User: The target is the bacterial exodeoxyribonuclease 7 small subunit: MATKKPENMSFEATIEELDNLVDQLENGDLALDDALKKFERGIALARASQAKLTEAEQRVSILLSDSDDAPLSDFSTLAE

The starting antibody Fv, numbered sequentially along each chain, is: VH: QVQLQESGPGLVKPSQTLSLTCSFSGFSLLDKLRAFGWIRQPSGKGLEWLAYIWWLAGPRYNPSLKSRLTISKDTSKNQVSLKITSVTAADTAVYFCARQLFVRMDYWGQGTLVTVSS VL: DIQMTQSTSSLSASVGDRVTITCRASQRIGNLLAWYQQKPGKAVKLLIYYASKLASGVPSRFSGSGSGTDYTLTISSLQQEDFATYFCQQHIGGTITFGQGTKLEIK

Modelled complex:
Amino acid sequence: MATKKPENMSFEATIEELDNLVDQLENGDLALDDALKKFERGIALARASQAKLTEAEQRVSILLSDSDDAPLSDFSTLAE
Amino acid sequence: QVQLQESGPGLVKPSQTLSLTCSFSGFSLLDKLRAFGWIRQPSGKGLEWLAYIWWLAGPRYNPSLKSRLTISKDTSKNQVSLKITSVTAADTAVYFCARQLFVRMDYWGQGTLVTVSS
Amino acid sequence: DIQMTQSTSSLSASVGDRVTITCRASQRIGNLLAWYQQKPGKAVKLLIYYASKLASGVPSRFSGSGSGTDYTLTISSLQQEDFATYFCQQHIGGTITFGQGTKLEIK
């Protein structure tokens, strides 16, 4: 699954790709151009994972501020 | 291959601020894709996560301790630091730093003992 | 917060035994679980991540399994160097909690 933008991926897919990508960069014999592209994508994945967690926290905070009875999003399901 | 070394004060008095530094050797460009965190272990007890910080993003904190914790990074020195304010005897522990990628904490320092005592 | 429970605090076994250590999460954590080994005077060592993946350099006698809320670490044939304390750890939702540890002792 090449080149899907990190912001359009699930949190779990982002984690899995970043972990695999770091392994490839550490252990693979990659051409320089390929290594640079993977590193650049690694930066985007790392930032996207943090943004997804921040957005999930903000959504939960909004729901709780509207009412004590507001439906609570299960924050943990966003990491699956 | 990265190696992590904790540095701390050894002894801290109650109500003071505890400051810890994790220094890296063998830090590589790839480590900028990772996070670095702090875990503590009181004598005879389990491990308690405190905080981590992504090298290219922001920190996360243990919610039960968040009001007393500040984690920061110094990119020029390849260091991560932790401050814990208003310490008590409950903060006496061995403090570890670790390199991590989400659930995967693959390198840990040897730990540094901090004792909070009058 | 998600609590991780290792119901057995200490376990005795002999070299060659098959040993299973259990960990229960207070809610579903999927595969975001890791196992660590701690020995006195040594750095903590990652054994298993994503519930079942063996970390680099870890002997194949170690394996991890489980899903949902129940997870196990198995050592298929215990070696002298395996006597240590074992911790499970979750990392869902950007926070981390550890089990309280299981100490594996020589019988």

Advisor: Every structure and outcome here is a prediction, with no binding measurements behind it.

User: What does heavy L33T do?

Advisor: Predicted affinity falls. Heavy Leu33, in CDR-H1, sits against a hydrophobic patch formed by target Val22, Phe39, Gly42 and Ile43. The mutant cannot be placed reliably, so its contacts are unknown, but the shorter, more polar threonine probably covers that patch less well.

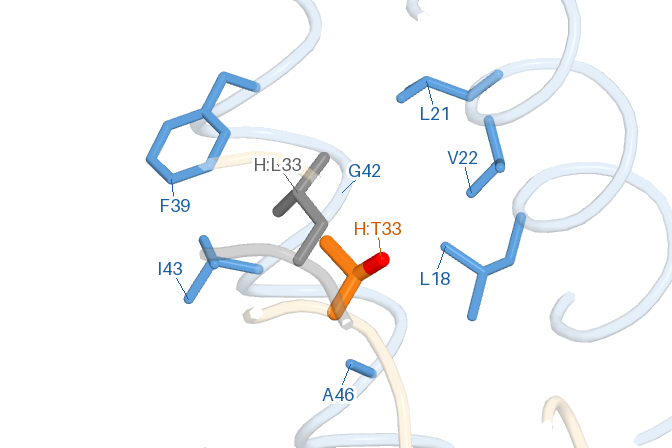
Heavy L33T is shown near target Val22, Phe39 and Ile43, with the old side chain gray, the new one orange and target residues blue. Dashes in these pictures mark polar contacts in a single prediction; the text follows the consensus of the predictions, so the two can differ.

User: What about heavy L33Y with heavy R60K?

Advisor: This mutant is expected to be a weaker binder. Besides replacing heavy Leu33, it removes heavy Arg60 of CDR-H2, which lies against target Leu53 and forms a salt bridge with target Glu57. Lysine keeps the charge with less reach, while tyrosine adds bulk. Either could matter, and the new geometry is uncertain.

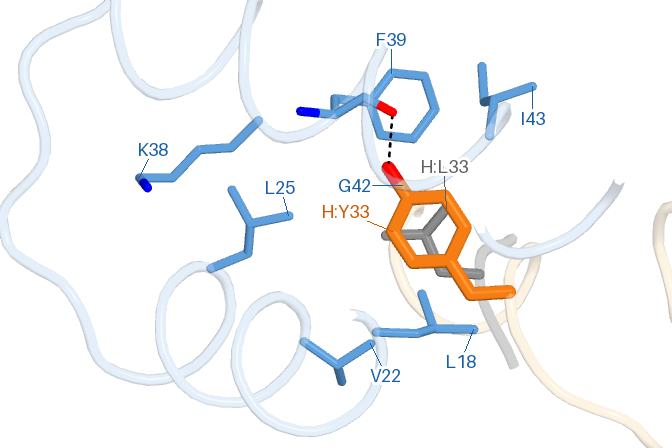
Heavy L33Y is shown with target Val22, Leu25, Phe39 and Ile43.

User: How does heavy F102Y fare?

Advisor: Predicted binding is about the same. In CDR-H3, heavy Phe102 touches target Ile15, Leu18 and Ser49. Tyrosine trades target Leu18 for Phe11 and adds a hydrogen bond to target Ser49, while light Tyr50 loses target Ile15. The gains and losses may cancel, and the parent sequence stays as it is.

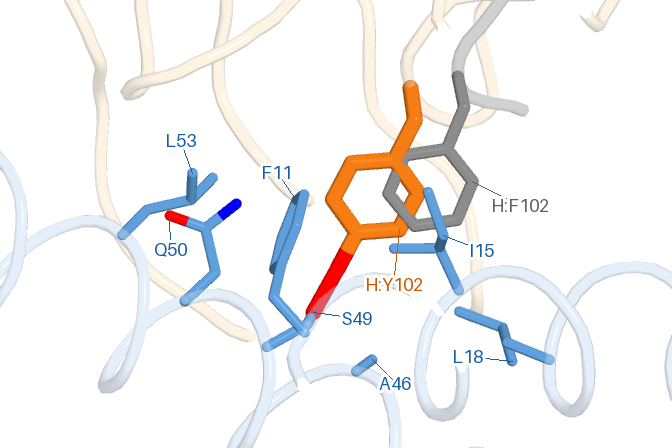
Heavy F102Y is shown among target Phe11, Ile15, Leu18 and Ser49.

User: And heavy R34I together with heavy R60L?

Advisor: The modelled interface deteriorates. In the parent sequence, heavy Arg34 of CDR-H1 pairs with target Glu26, and heavy Arg60 with target Glu57. There is no dependable structure for the mutant, but neither hydrophobic replacement can form a salt bridge, which is a likely cost.

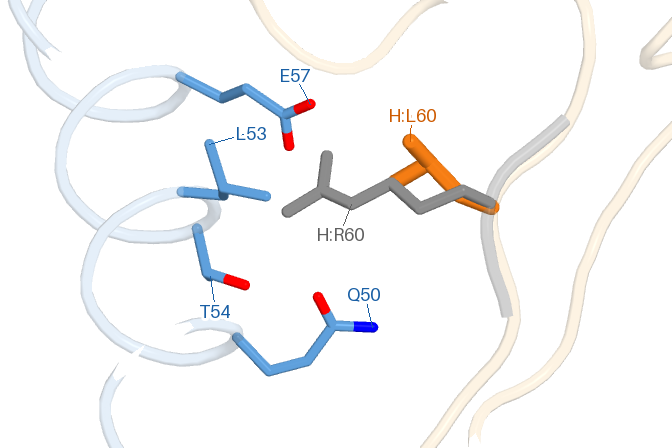
Heavy R60L is overlaid on the parent's pose beside target Leu53 and Glu57.

User: What happens with heavy L56V and heavy L101N?

Advisor: Predicted affinity rises, and this mutant becomes the parent sequence. In CDR-H2, heavy Val56 keeps leucine's contact with target Ile43 and its backbone hydrogen bond to target Arg47. In CDR-H3, heavy Leu101 lies against target Leu18, Asp19 and Val22, whereas asparagine finds no lasting partner.

Other residues adjust: heavy Phe102 gains target Asp19 and Val22 while leaving Ser49, and heavy Trp54 gains target Ile15 as light Tyr50 loses it. Heavy Arg104 also loses its salt bridge to target Asp23. The aromatic repacking may explain the gain, but neither substitution can be credited alone.

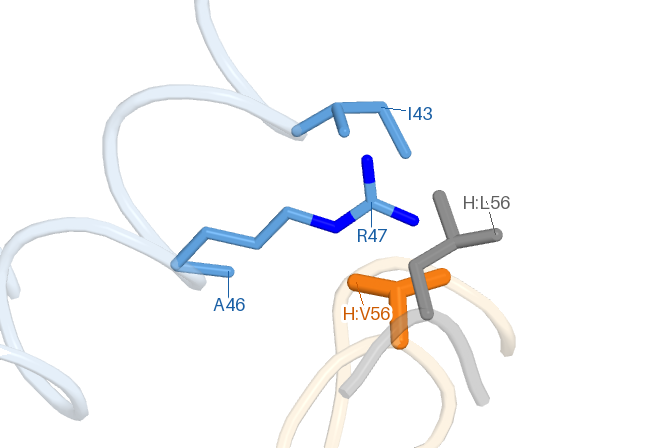
Heavy L56V is shown next to target Ile43, Ala46 and Arg47.

User: What is the effect of light Y49S?

Advisor: Predicted affinity is essentially unchanged, so the substitution is not kept. Light Tyr49, a framework residue, only grazes target Asp19, and serine makes no persistent contact. Light Leu32 also loses target Glu12, apparently at little cost.

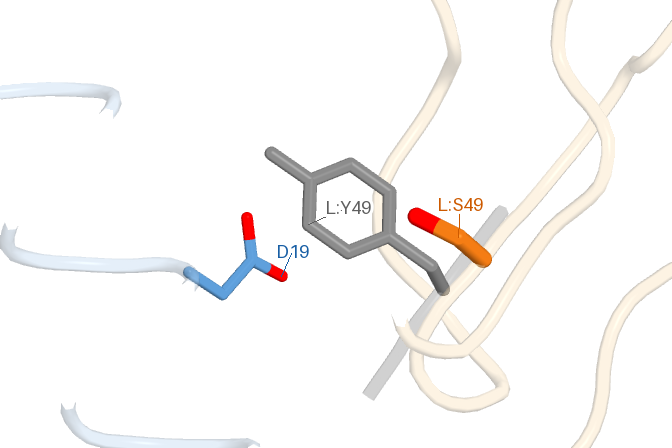
Light Y49S is shown with target Asp19.

User: How about heavy L33Y plus heavy F102L?

Advisor: Predicted binding is much weaker. Heavy Leu33 and Phe102 both touch target Val22 in the parent sequence, and the phenylalanine also reaches target Leu18 and Asp19. Enlarging one and shrinking the other plausibly disrupts a continuous packed surface, although the mutant's placement is too uncertain to show it.

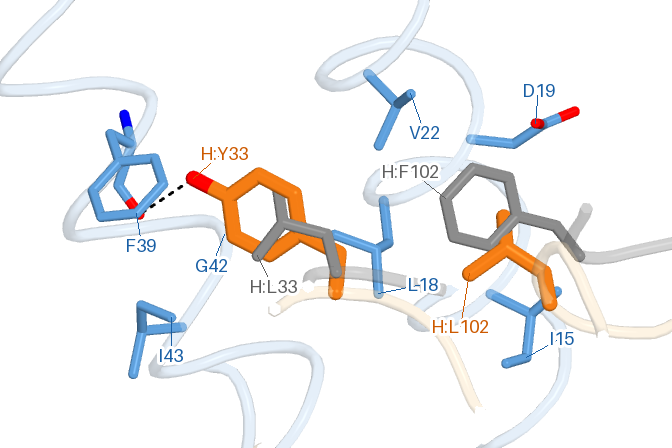
Heavy L33Y and F102L are shown with target Leu18, Asp19, Val22 and Phe39.

User: What do heavy L33E and heavy V103L do?

Advisor: Predicted affinity falls sharply. Glutamate would bring a charge onto the nonpolar patch that heavy Leu33 covers, and burying a charge is usually costly. Replacing heavy Val103 in CDR-H3 could also disturb its contact with target Ile15. No trustworthy arrangement emerges, and the two effects cannot be separated.

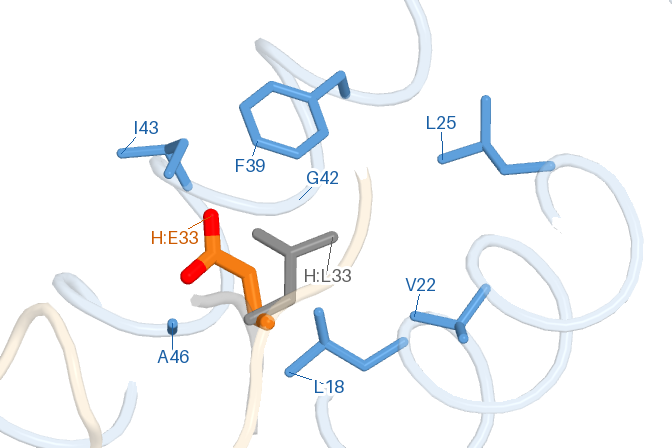
Heavy L33E is overlaid on the parent's pose near target Val22, Phe39 and Ile43.

User: And heavy L33F with heavy R104G?

Advisor: The modelled interface deteriorates greatly, leaving the new contacts unresolved. Phenylalanine is hydrophobic, but its rigid ring may not fit where leucine meets target Val22 and Phe39. Glycine removes the salt bridge from heavy Arg104 to target Asp19 and may loosen CDR-H3 as well.

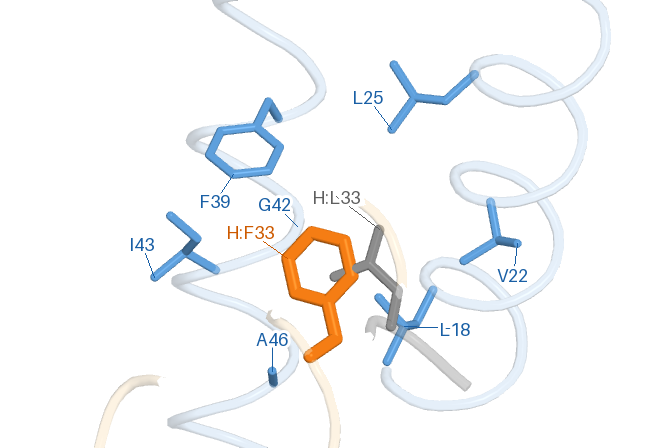
Heavy L33F is shown among target Val22, Phe39, Gly42 and Ile43.

User: What comes of heavy L33W and heavy P59M?

Advisor: This is expected to be a far weaker binder. Tryptophan may be too large for the space heavy Leu33 fills beside target Gly42. Heavy Pro59 makes a backbone hydrogen bond to target Gln50, and methionine could relax the CDR-H2 shape that supports it. Both ideas are inferences, since the mutant has no reliable pose.

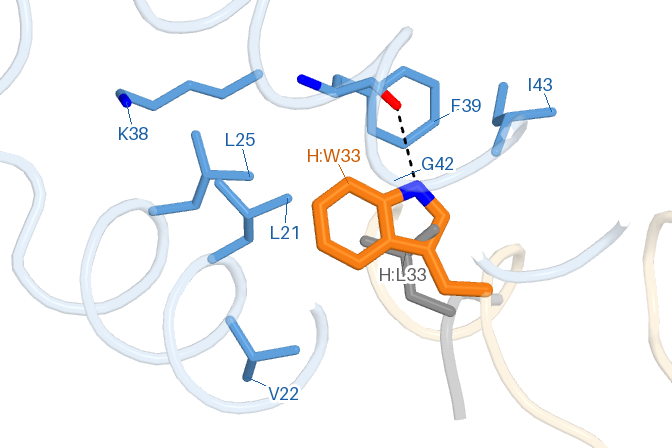
Heavy L33W is shown with target Val22, Leu25, Phe39 and Gly42.

User: How does heavy L33P with light I92K compare?

Advisor: Predicted binding is far weaker. Proline constrains the CDR-H1 backbone and lacks leucine's reach toward the hydrophobic patch. In CDR-L3, light Ile92 touches target Glu12, so lysine might seem a suitable partner, but the model is too uncertain to say whether they meet.

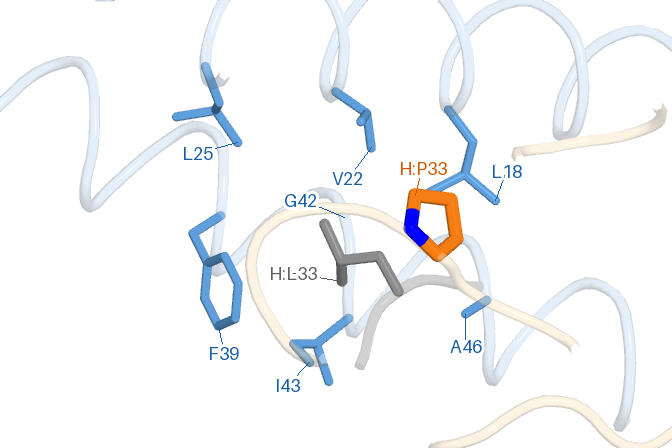
Heavy L33P is overlaid on the parent's pose beside target Val22, Phe39 and Ile43.

User: What about heavy W54Y?

Advisor: Predicted affinity falls. Heavy Trp54 in CDR-H2 spans target Ile15, Leu18 and Ala46. Tyrosine only brushes target Ile15 and Ala46 and no longer reaches Leu18. This nonpolar surface seems to need the breadth of tryptophan's double ring.

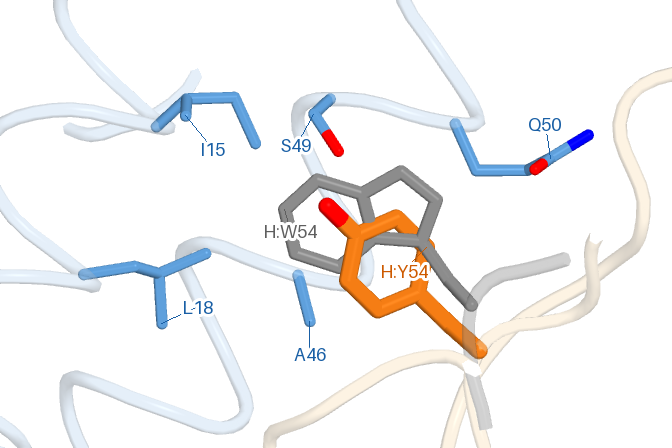
Heavy W54Y is shown near target Ile15, Leu18 and Ala46.

User: What happens with heavy L30A and heavy V56Y?

Advisor: The modelled interface improves, and both substitutions enter the parent sequence. In CDR-H1, heavy Leu30 touches target Leu25, Glu26 and Phe39, of which alanine keeps only Glu26. Heavy Tyr56 retains valine's contact with target Ile43 and the backbone bond to target Arg47, and extends to target Phe39.

The pose also shifts. Heavy Lys32 meets target Phe39, and heavy Ala57 moves from target Gln50 to Ala46. Heavy Trp54 loses target Ile15, heavy Phe102 loses target Leu18, and heavy Asp31 approaches the like charge of target Glu26. New packing around target Phe39 may outweigh those costs, though each substitution's share is unknown.

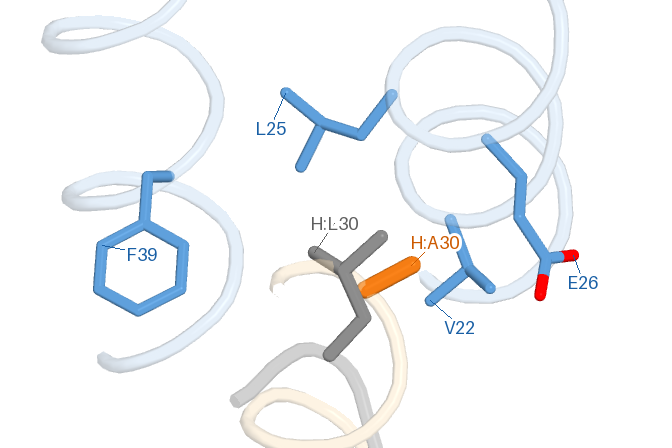
Heavy L30A is shown with target Leu25, Glu26 and Phe39.

User: And heavy W54L combined with light G93V?

Advisor: Predicted affinity falls steeply. Heavy Trp54 now rests on target Leu18, Ala46 and Gln50, and leucine would offer less surface, in line with the tyrosine result. Light Gly93 in CDR-L3 skims target Leu53, Glu57 and Phe75, where valine could crowd the target or strain the loop. Without a credible pose, either remains possible.

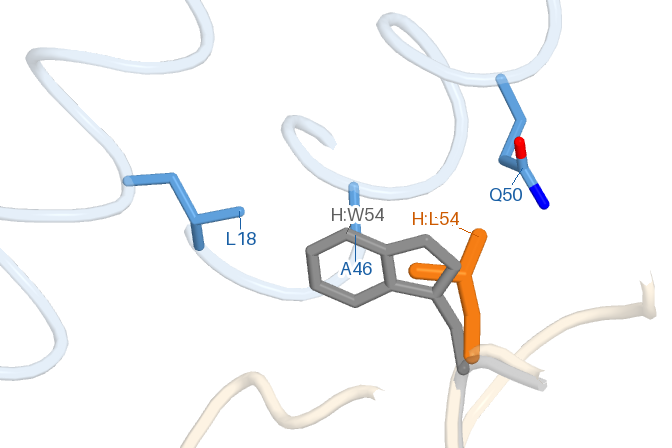
Heavy W54L is overlaid on the parent's pose with target Leu18, Ala46 and Gln50.

User: What do heavy Y56F and light I92S give?

Advisor: Predicted binding holds about level, and the parent sequence is retained. Heavy Phe56 keeps tyrosine's contacts with target Phe39, Ile43 and Arg47. Light Ile92 touches target Ala79 in the current parent, while serine has no stable contact. Heavy Trp54 loses target Gln50, heavy Ala57 loses target Ala46, and light Tyr50 loses a hydrogen bond to target Asp19.

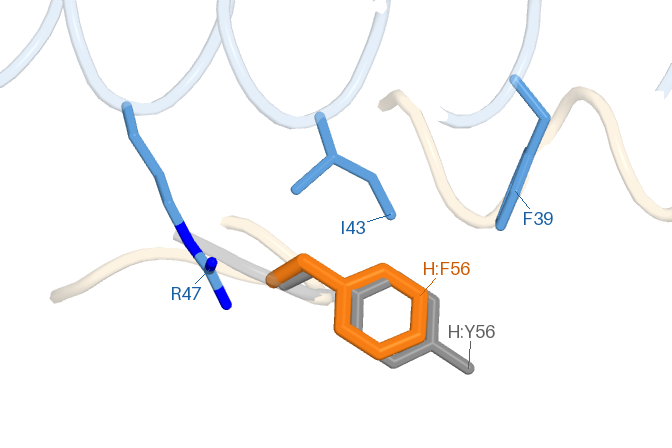
Heavy Y56F is shown beside target Phe39, Ile43 and Arg47.

User: What does light I92S do alone?

Advisor: Predicted binding is stronger, making this the parent sequence. Serine gives up isoleucine's contact with target Ala79 and only grazes target Thr77, and light Tyr50 again loses its bond to target Asp19. These contacts do not explain the gain. Comparison with the previous mutant suggests that, alongside light Ser92, tyrosine suits heavy position 56 better than phenylalanine.

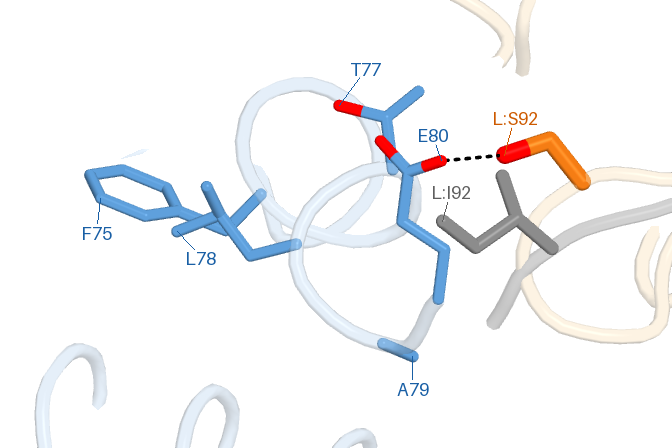
Light I92S is shown near target Thr77, Leu78 and Ala79.

User: Which design ranks highest overall?

Advisor: The one carrying heavy L30A, L56Y and L101N with light I92S. It is expected to be a far stronger binder than the start, with moderate confidence in its modelled interface. Its sequence is: VH: QVQLQESGPGLVKPSQTLSLTCSFSGFSLADKLRAFGWIRQPSGKGLEWLAYIWWYAGPRYNPSLKSRLTISKDTSKNQVSLKITSVTAADTAVYFCARQNFVRMDYWGQGTLVTVSS VL: DIQMTQSTSSLSASVGDRVTITCRASQRIGNLLAWYQQKPGKAVKLLIYYASKLASGVPSRFSGSGSGTDYTLTISSLQQEDFATYFCQQHSGGTITFGQGTKLEIK

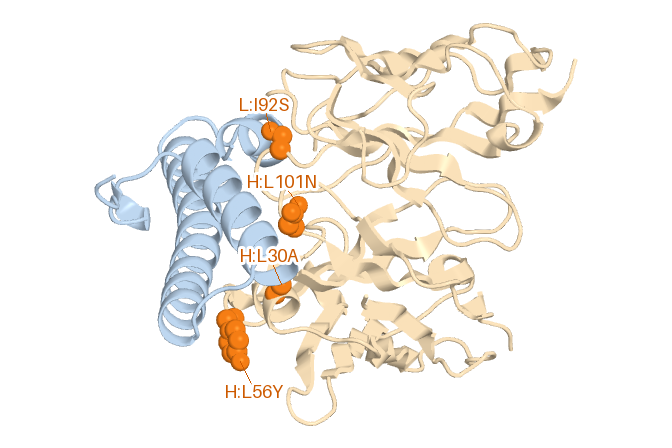
The whole final complex is shown with the target pale blue, the binder pale orange and side chains that differ from the start as orange spheres.

User: What does this target want from a binder?

Advisor: The predictions favor hydrophobic coverage of its helices, mostly by the heavy chain. Heavy position 33 favors leucine against target Val22, Phe39, Gly42 and Ile43, and heavy 54 favors tryptophan over target Leu18 and Ala46. Heavy 102 accepts phenylalanine or tyrosine near target Ile15. Heavy Tyr56 with Ala30 is favored as a pair, as is a small, polar serine at light 92 on its own.

Around that core, the best model matches acidic target residues with arginines: heavy Arg34 and Arg99 with target Glu26, heavy Arg60 with target Glu57, and heavy Arg104 with target Asp19. Heavy Asn101 also hydrogen-bonds to that aspartate there. None of these polar contributions is isolated by a single substitution.

The predictions argue against shrinking heavy Trp54, stripping away the salt bridges, or putting polar, charged, aromatic or proline residues at heavy 33, though only threonine is assessed there alone.